A nanobody against bis(5'-nucleosyl)-tetraphosphatase (symmetrical) from Lachnospiraceae

The target is bis(5'-nucleosyl)-tetraphosphatase (symmetrical) from Lachnospiraceae, and the binder is a nanobody; each chain is numbered sequentially from its first residue. Nothing here has been measured in a laboratory: the structures are computed, and the effect of each substitution is judged from how a structure prediction model rates the resulting interface.

Target sequence: MFDFSRENIDLIKADLKEKLSKKRYEHTLGVAYTSAALAMRYGEDIVRAEIAGILHDVAKGEKVSKLKEDMNGFIDPYTDKSYVALVSDKAPQILHAIYAPFLAMKNYNIEDKDILSAIRWHTTGKKDMSMLEKIVFVADYIEPNRKQLPGLDEIRKLAFEDITKAIGRIANSTIEYLSGQDMYIDKFTYELRDEEV

Starting nanobody, the first template: QVQLQESGGGLVQAGGSLRLSCAASGSDITDYDSTWYRQAPGKQREWVATMDEDGTLQYASSVEGRFTLSRDNAKNTVYLQMNSLKPEDTAVYYCNLIEFMEGYWGQGTQVTVSS

The first design carries D52->G in CDR2. In the template, the D52 side chain makes only marginal contact with the target's G61. The design is expected to be a weaker binder, so the template is kept. G52 has no steady contact with the target, although E99 of the binder gains a salt bridge with the target's R24. Glycine has no side chain to offer, which may be why even a marginal position suffers.

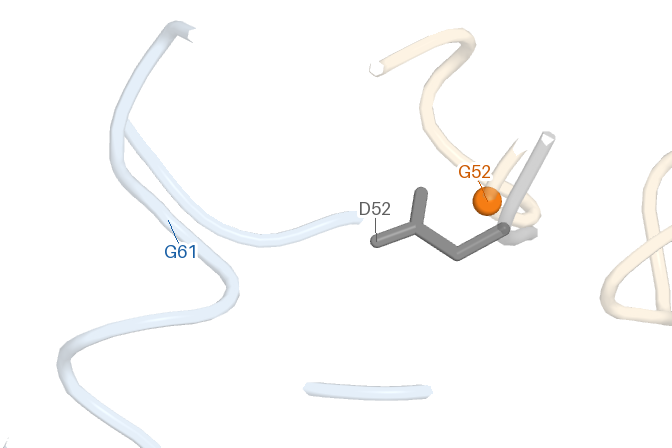
Close-up of D52->G beside the target's G61, with the old side chain in gray, the new one in orange and the target in blue. Dashes in these pictures mark polar contacts in a single prediction; the discussion ignores those that don't recur across predictions.

The next design combines D31->G in CDR1 with T56->L in CDR2. D31 reaches the target's K23 through a backbone hydrogen bond, and T56 packs against the target's G61. Predicted affinity is lower, and the template stands. G31 keeps the backbone bond, L56 spreads over G61, E62 and K63, and the binder's S61 gains hydrogen bonds to the target's D89. These contacts do not explain the loss, and the pair cannot be separated here.

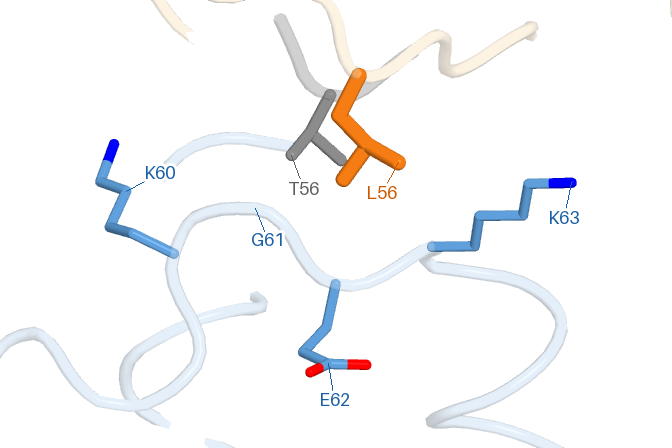
Close-up of T56->L with the target's K60, G61, E62 and K63.

F100->M addresses the tip of CDR3, where F100 packs against Y141, R146 and L149 of the target. This substitution is expected to hurt, and F100 stays in the template. M100 still touches Y141 and R146 but no longer L149, while the binder's Y32 gains a hydrogen bond to the target's K147. Methionine is nonpolar but lacks an aromatic ring, and that difference is a plausible reason.

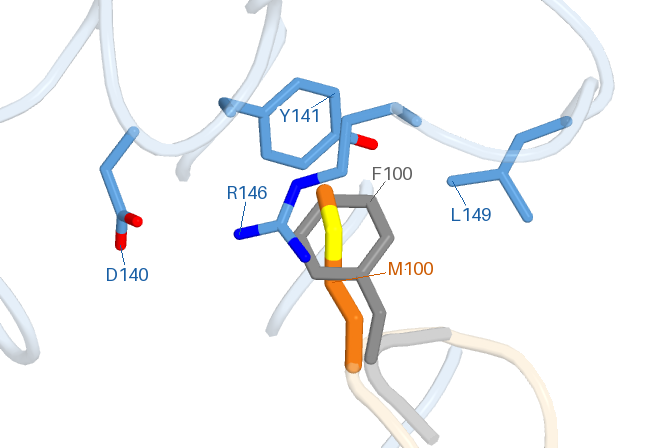
Close-up of F100->M with the target's D140, Y141, R146 and L149.

At the same position, F100->Y keeps the ring and adds a hydroxyl group. The residue it replaces is again the phenylalanine resting on Y141, R146 and L149. The design is expected to be a weaker binder than the template, which does not change. Y100 holds on to Y141 and R146 and loses L149. Elsewhere in CDR3, I98 loses its packing on the target's Y177 and M183, and G103 its backbone hydrogen bond to Y177; Y37 and S61 pick up contacts with M183 and D89. The added polar group may suit this largely nonpolar contact poorly.

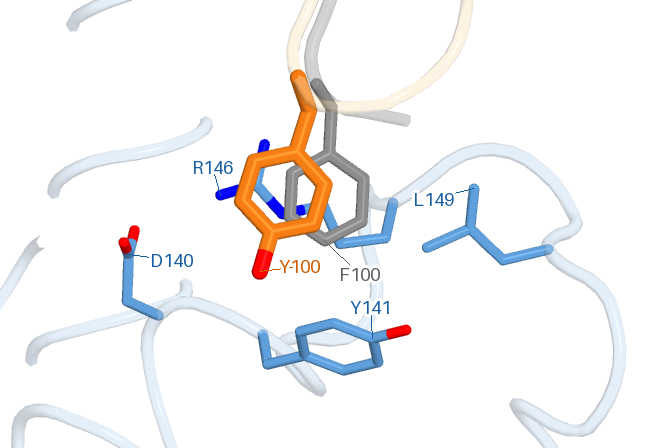
Close-up of F100->Y with the target's D140, Y141, R146 and L149.

Next, F100->M returns together with D52->Y. The template has F100 against Y141, R146 and L149, and D52 barely in reach of G61. Predicted affinity is much lower, and neither substitution is kept. Y52 now lies against the target's P92 and Q93, and M100 touches D140, Y141, R146 and L149, but the whole binder shifts in the model. E102 loses its salt bridge with the target's K147, and I98 and M101 each lose a packing contact. The bulk of tyrosine at position 52 may contribute to the shift, though the pair does not show which change is responsible.

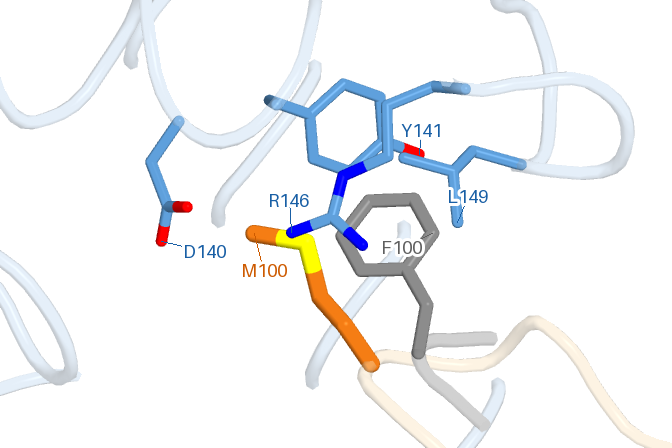
Close-up of F100->M, from the design that also carries D52->Y, with the target's D140, Y141, R146 and L149.

F100->I puts a branched, nonaromatic side chain where the phenylalanine packs on Y141, R146 and L149. The design is expected to be a far weaker binder, and the template remains. I100 keeps Y141 and R146 but not L149. The binder's D31 trades its backbone hydrogen bond to K23 for a side-chain salt bridge with the same residue, and I98 loses Y177. Isoleucine is nonpolar, so greasiness alone does not seem to be enough; the missing ring is a likely factor.

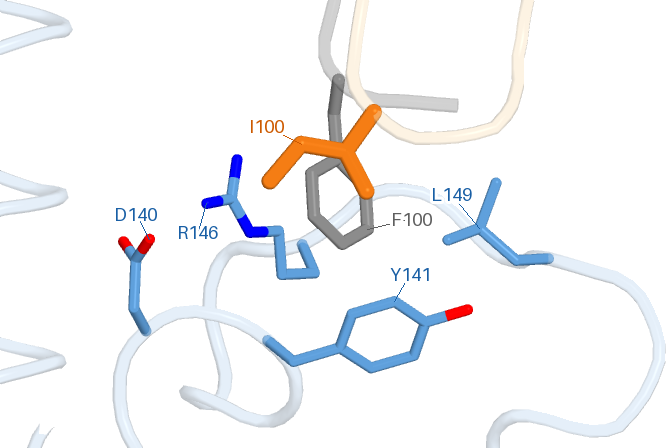
Close-up of F100->I with the target's D140, Y141, R146 and L149.

Another pair joins Y32->F in CDR1 to E53->D in CDR2. Y32 only grazes the target's K147, whereas E53 forms salt bridges with K23 and R24 and packs on R24. Predicted affinity is essentially unchanged, and the template is retained. F32 has no steady contact, and D53 swaps the salt bridges for a hydrogen bond to the target's S21. Aspartate is one carbon shorter than glutamate, which may explain the lost reach; the combined result suggests that E53's salt bridges are not decisive, unless the two changes offset each other.

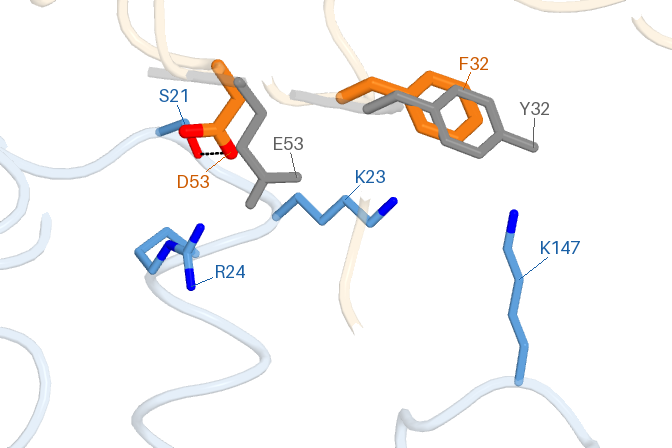
Close-up of Y32->F and E53->D with the target's S21, K23, R24 and K147.

D31->Q tests CDR1 alone. D31 touches the target through its backbone, hydrogen bonded to K23. The substitution is expected neither to help nor to hurt appreciably, and D31 stays. Q31 makes the same backbone bond to K23. Since that bond does not depend on the side chain, the even outcome is unsurprising.

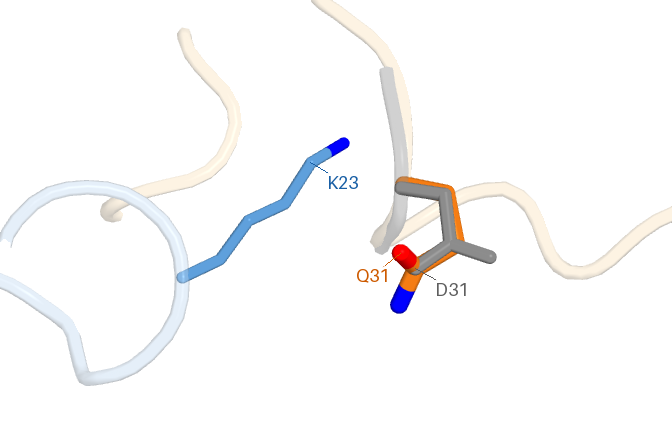
Close-up of D31->Q with the target's K23.

The following design pairs E53->M with F100->R. E53 supplies salt bridges to K23 and R24, and F100 the packing on Y141, R146 and L149. The result is expected to be a weaker binder, and the template is unchanged. M53 keeps only its packing on R24. R100 gains a salt bridge with the target's D140 but sits close to R146, which carries the same charge. That repulsion may offset the new salt bridge, though the two substitutions cannot be judged separately.

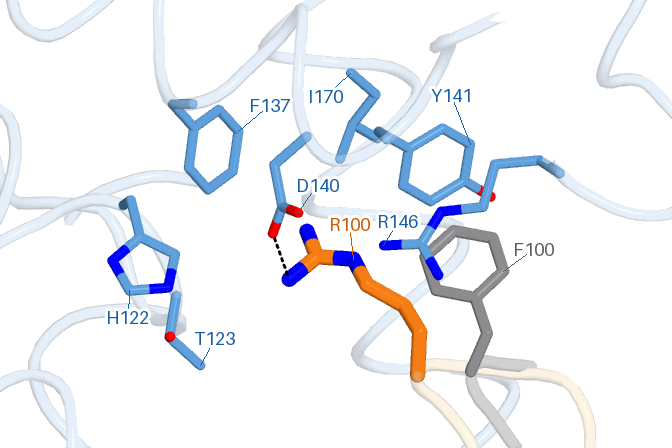
Close-up of F100->R with the target's H122, T123, F137, D140, Y141, R146 and I170.

D54->E in CDR2 comes together with G103->A in CDR3. D54 forms a salt bridge with the target's R24 and hydrogen bonds to S21, both its side chain and its backbone; G103 makes a backbone hydrogen bond to Y177. The design is expected to be a stronger binder, and both substitutions enter the template. E54 keeps the salt bridge and the bond to the S21 backbone, and now packs on L20, S21, R24 and G61. A103 retains its backbone bond. Around them, the binder's D33 gains a salt bridge with R24, D52 a hydrogen bond to the backbone of G61, and E53 one to S21. The longer acid at 54 may simply reach more of the target, but the share owed to A103 is unknown.

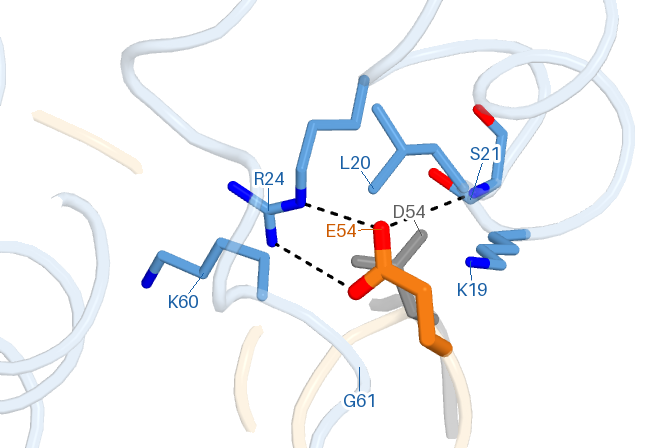
Close-up of D54->E with the target's K19, L20, S21, R24, K60 and G61.

On this new template, T56->V replaces a threonine that hydrogen bonds to the backbone of G61 and packs on G61, E62 and K63. Predicted affinity stays about level, and T56 is kept. V56 packs on G61 and E62 only. The neighboring contacts rearrange: D33 loses R24, while E99 gains it. Valine is close to threonine in size but cannot hydrogen bond through its side chain, so that bond appears to count for little.

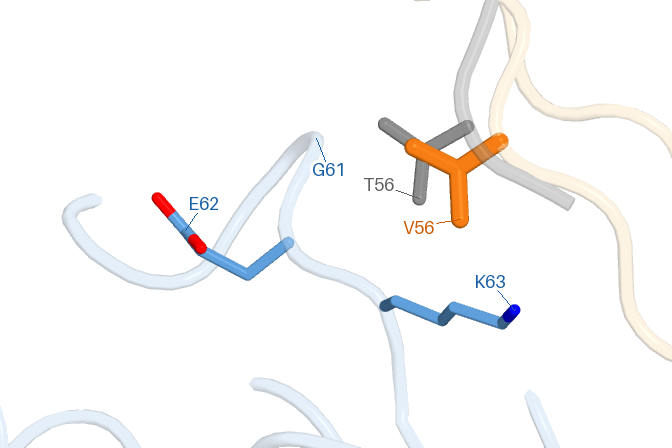
Close-up of T56->V with the target's G61, E62 and K63.

F100->E places an acid where the phenylalanine packs on Y141, R146 and L149. Predicted affinity is much lower, and the template keeps F100. E100 forms a salt bridge with R146 but loses the packing and lies near two target acids, D57 and D140. Repulsion between like charges, added to the loss of a large nonpolar surface, is the probable cause.

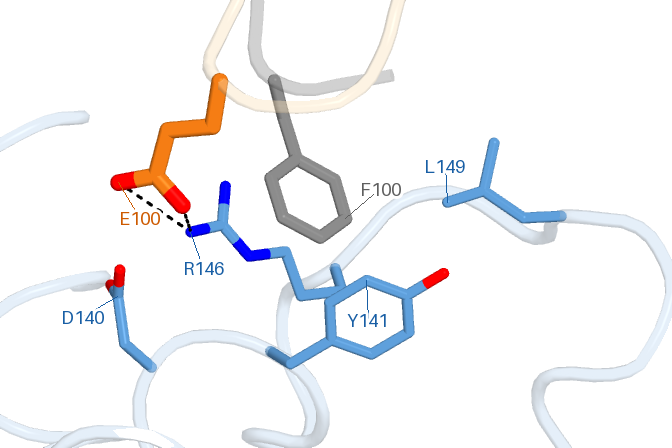
Close-up of F100->E with the target's D140, Y141, R146 and L149.

With F100->S, the same phenylalanine, and its packing on Y141, R146 and L149, gives way to a small polar residue. The design is expected to be a far weaker binder, and the substitution is dropped. S100 makes one hydrogen bond to R146 and no longer packs on the target. The D33 salt bridge with R24 and the E53 hydrogen bond to S21 also disappear. Serine is probably too small to fill the space the ring occupied.

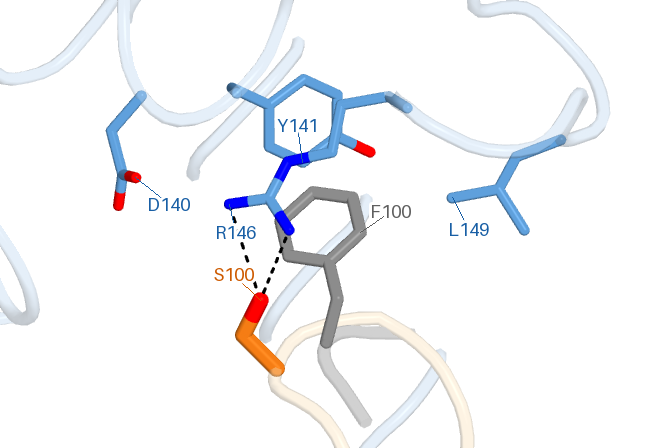
Close-up of F100->S with the target's D140, Y141, R146 and L149.

I98->E turns to the start of the CDR3 contact, where I98 packs on the target's M183. This substitution is expected to help, and E98 joins the template. It still packs on M183 and adds a hydrogen bond to Y177, while A103 gives up its own backbone bond to that tyrosine. E54 also gains a hydrogen bond to S21, and M101 a contact with S173. Glutamate can hydrogen bond where isoleucine cannot, which may account for the gain.

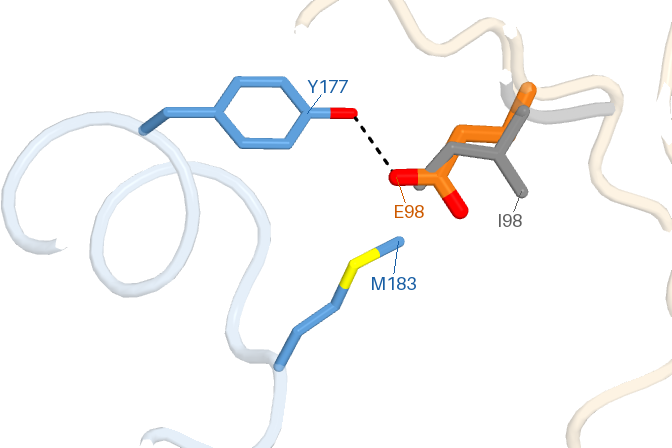
Close-up of I98->E with the target's Y177 and M183.

D52->N returns to CDR2, where D52 now hydrogen bonds to the backbone of G61. Predicted affinity is higher, and N52 is carried forward. It hydrogen bonds to the backbone of K60 instead; T56 likewise moves its bond from G61 to K60 and no longer packs on G61, and E54 adds packing on K60. Asparagine is similar in size to aspartate but uncharged, so it can keep a polar contact here; why the exchange should be better, the contacts do not settle.

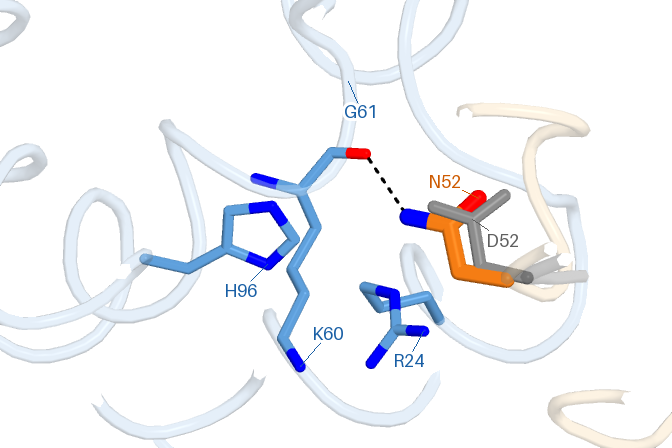
Close-up of D52->N with the target's R24, K60, G61 and H96.

The overall best is therefore the design that carries D52->N, D54->E, I98->E and G103->A, and it is expected to be a far stronger binder than the starting nanobody.

Final nanobody: QVQLQESGGGLVQAGGSLRLSCAASGSDITDYDSTWYRQAPGKQREWVATMNEEGTLQYASSVEGRFTLSRDNAKNTVYLQMNSLKPEDTAVYYCNLEEFMEAYWGQGTQVTVSS

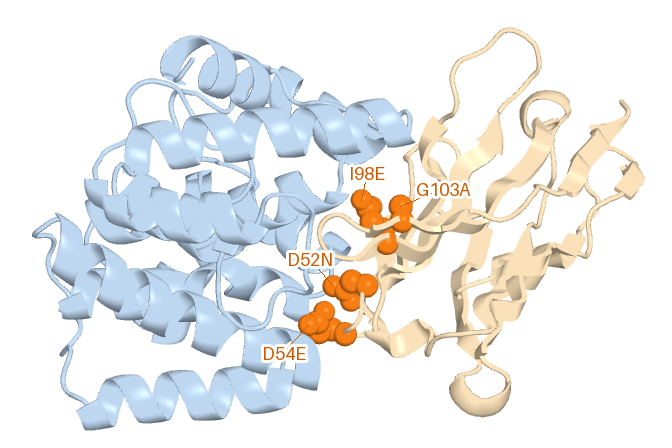
The whole final complex, with the target in pale blue, the binder in pale orange and the side chains that differ from the start as orange spheres.

Taken together, the predictions favor a binder that keeps a phenylalanine at position 100, against Y141, R146 and L149 of the target. Methionine, tyrosine, isoleucine, glutamate and serine are each predicted to be worse there on their own, and arginine is worse in a pair; small or acidic side chains are best avoided. At 54, beside S21 and R24, an acid long enough to pack as well as pair with the arginine looks favorable, although its gain came together with G103->A. Position 98 favors glutamate, which can meet both Y177 and M183. Position 52 favors a compact polar side chain near the backbone of K60 and G61: asparagine is predicted to be better than aspartate, glycine worse, and tyrosine is suspect only from a pair. Positions 31 and 56 look more tolerant, since D31->Q and T56->V change little, but the pair D31->G + T56->L argues against assuming that anything fits. Position 53 remains unresolved, having been changed only in pairs. In the final model, E99 and E102 also form salt bridges with the target's lysines, K23 and K147 for the first and K147 for the second; neither was varied, so keeping these acids is a sensible precaution rather than a tested lesson.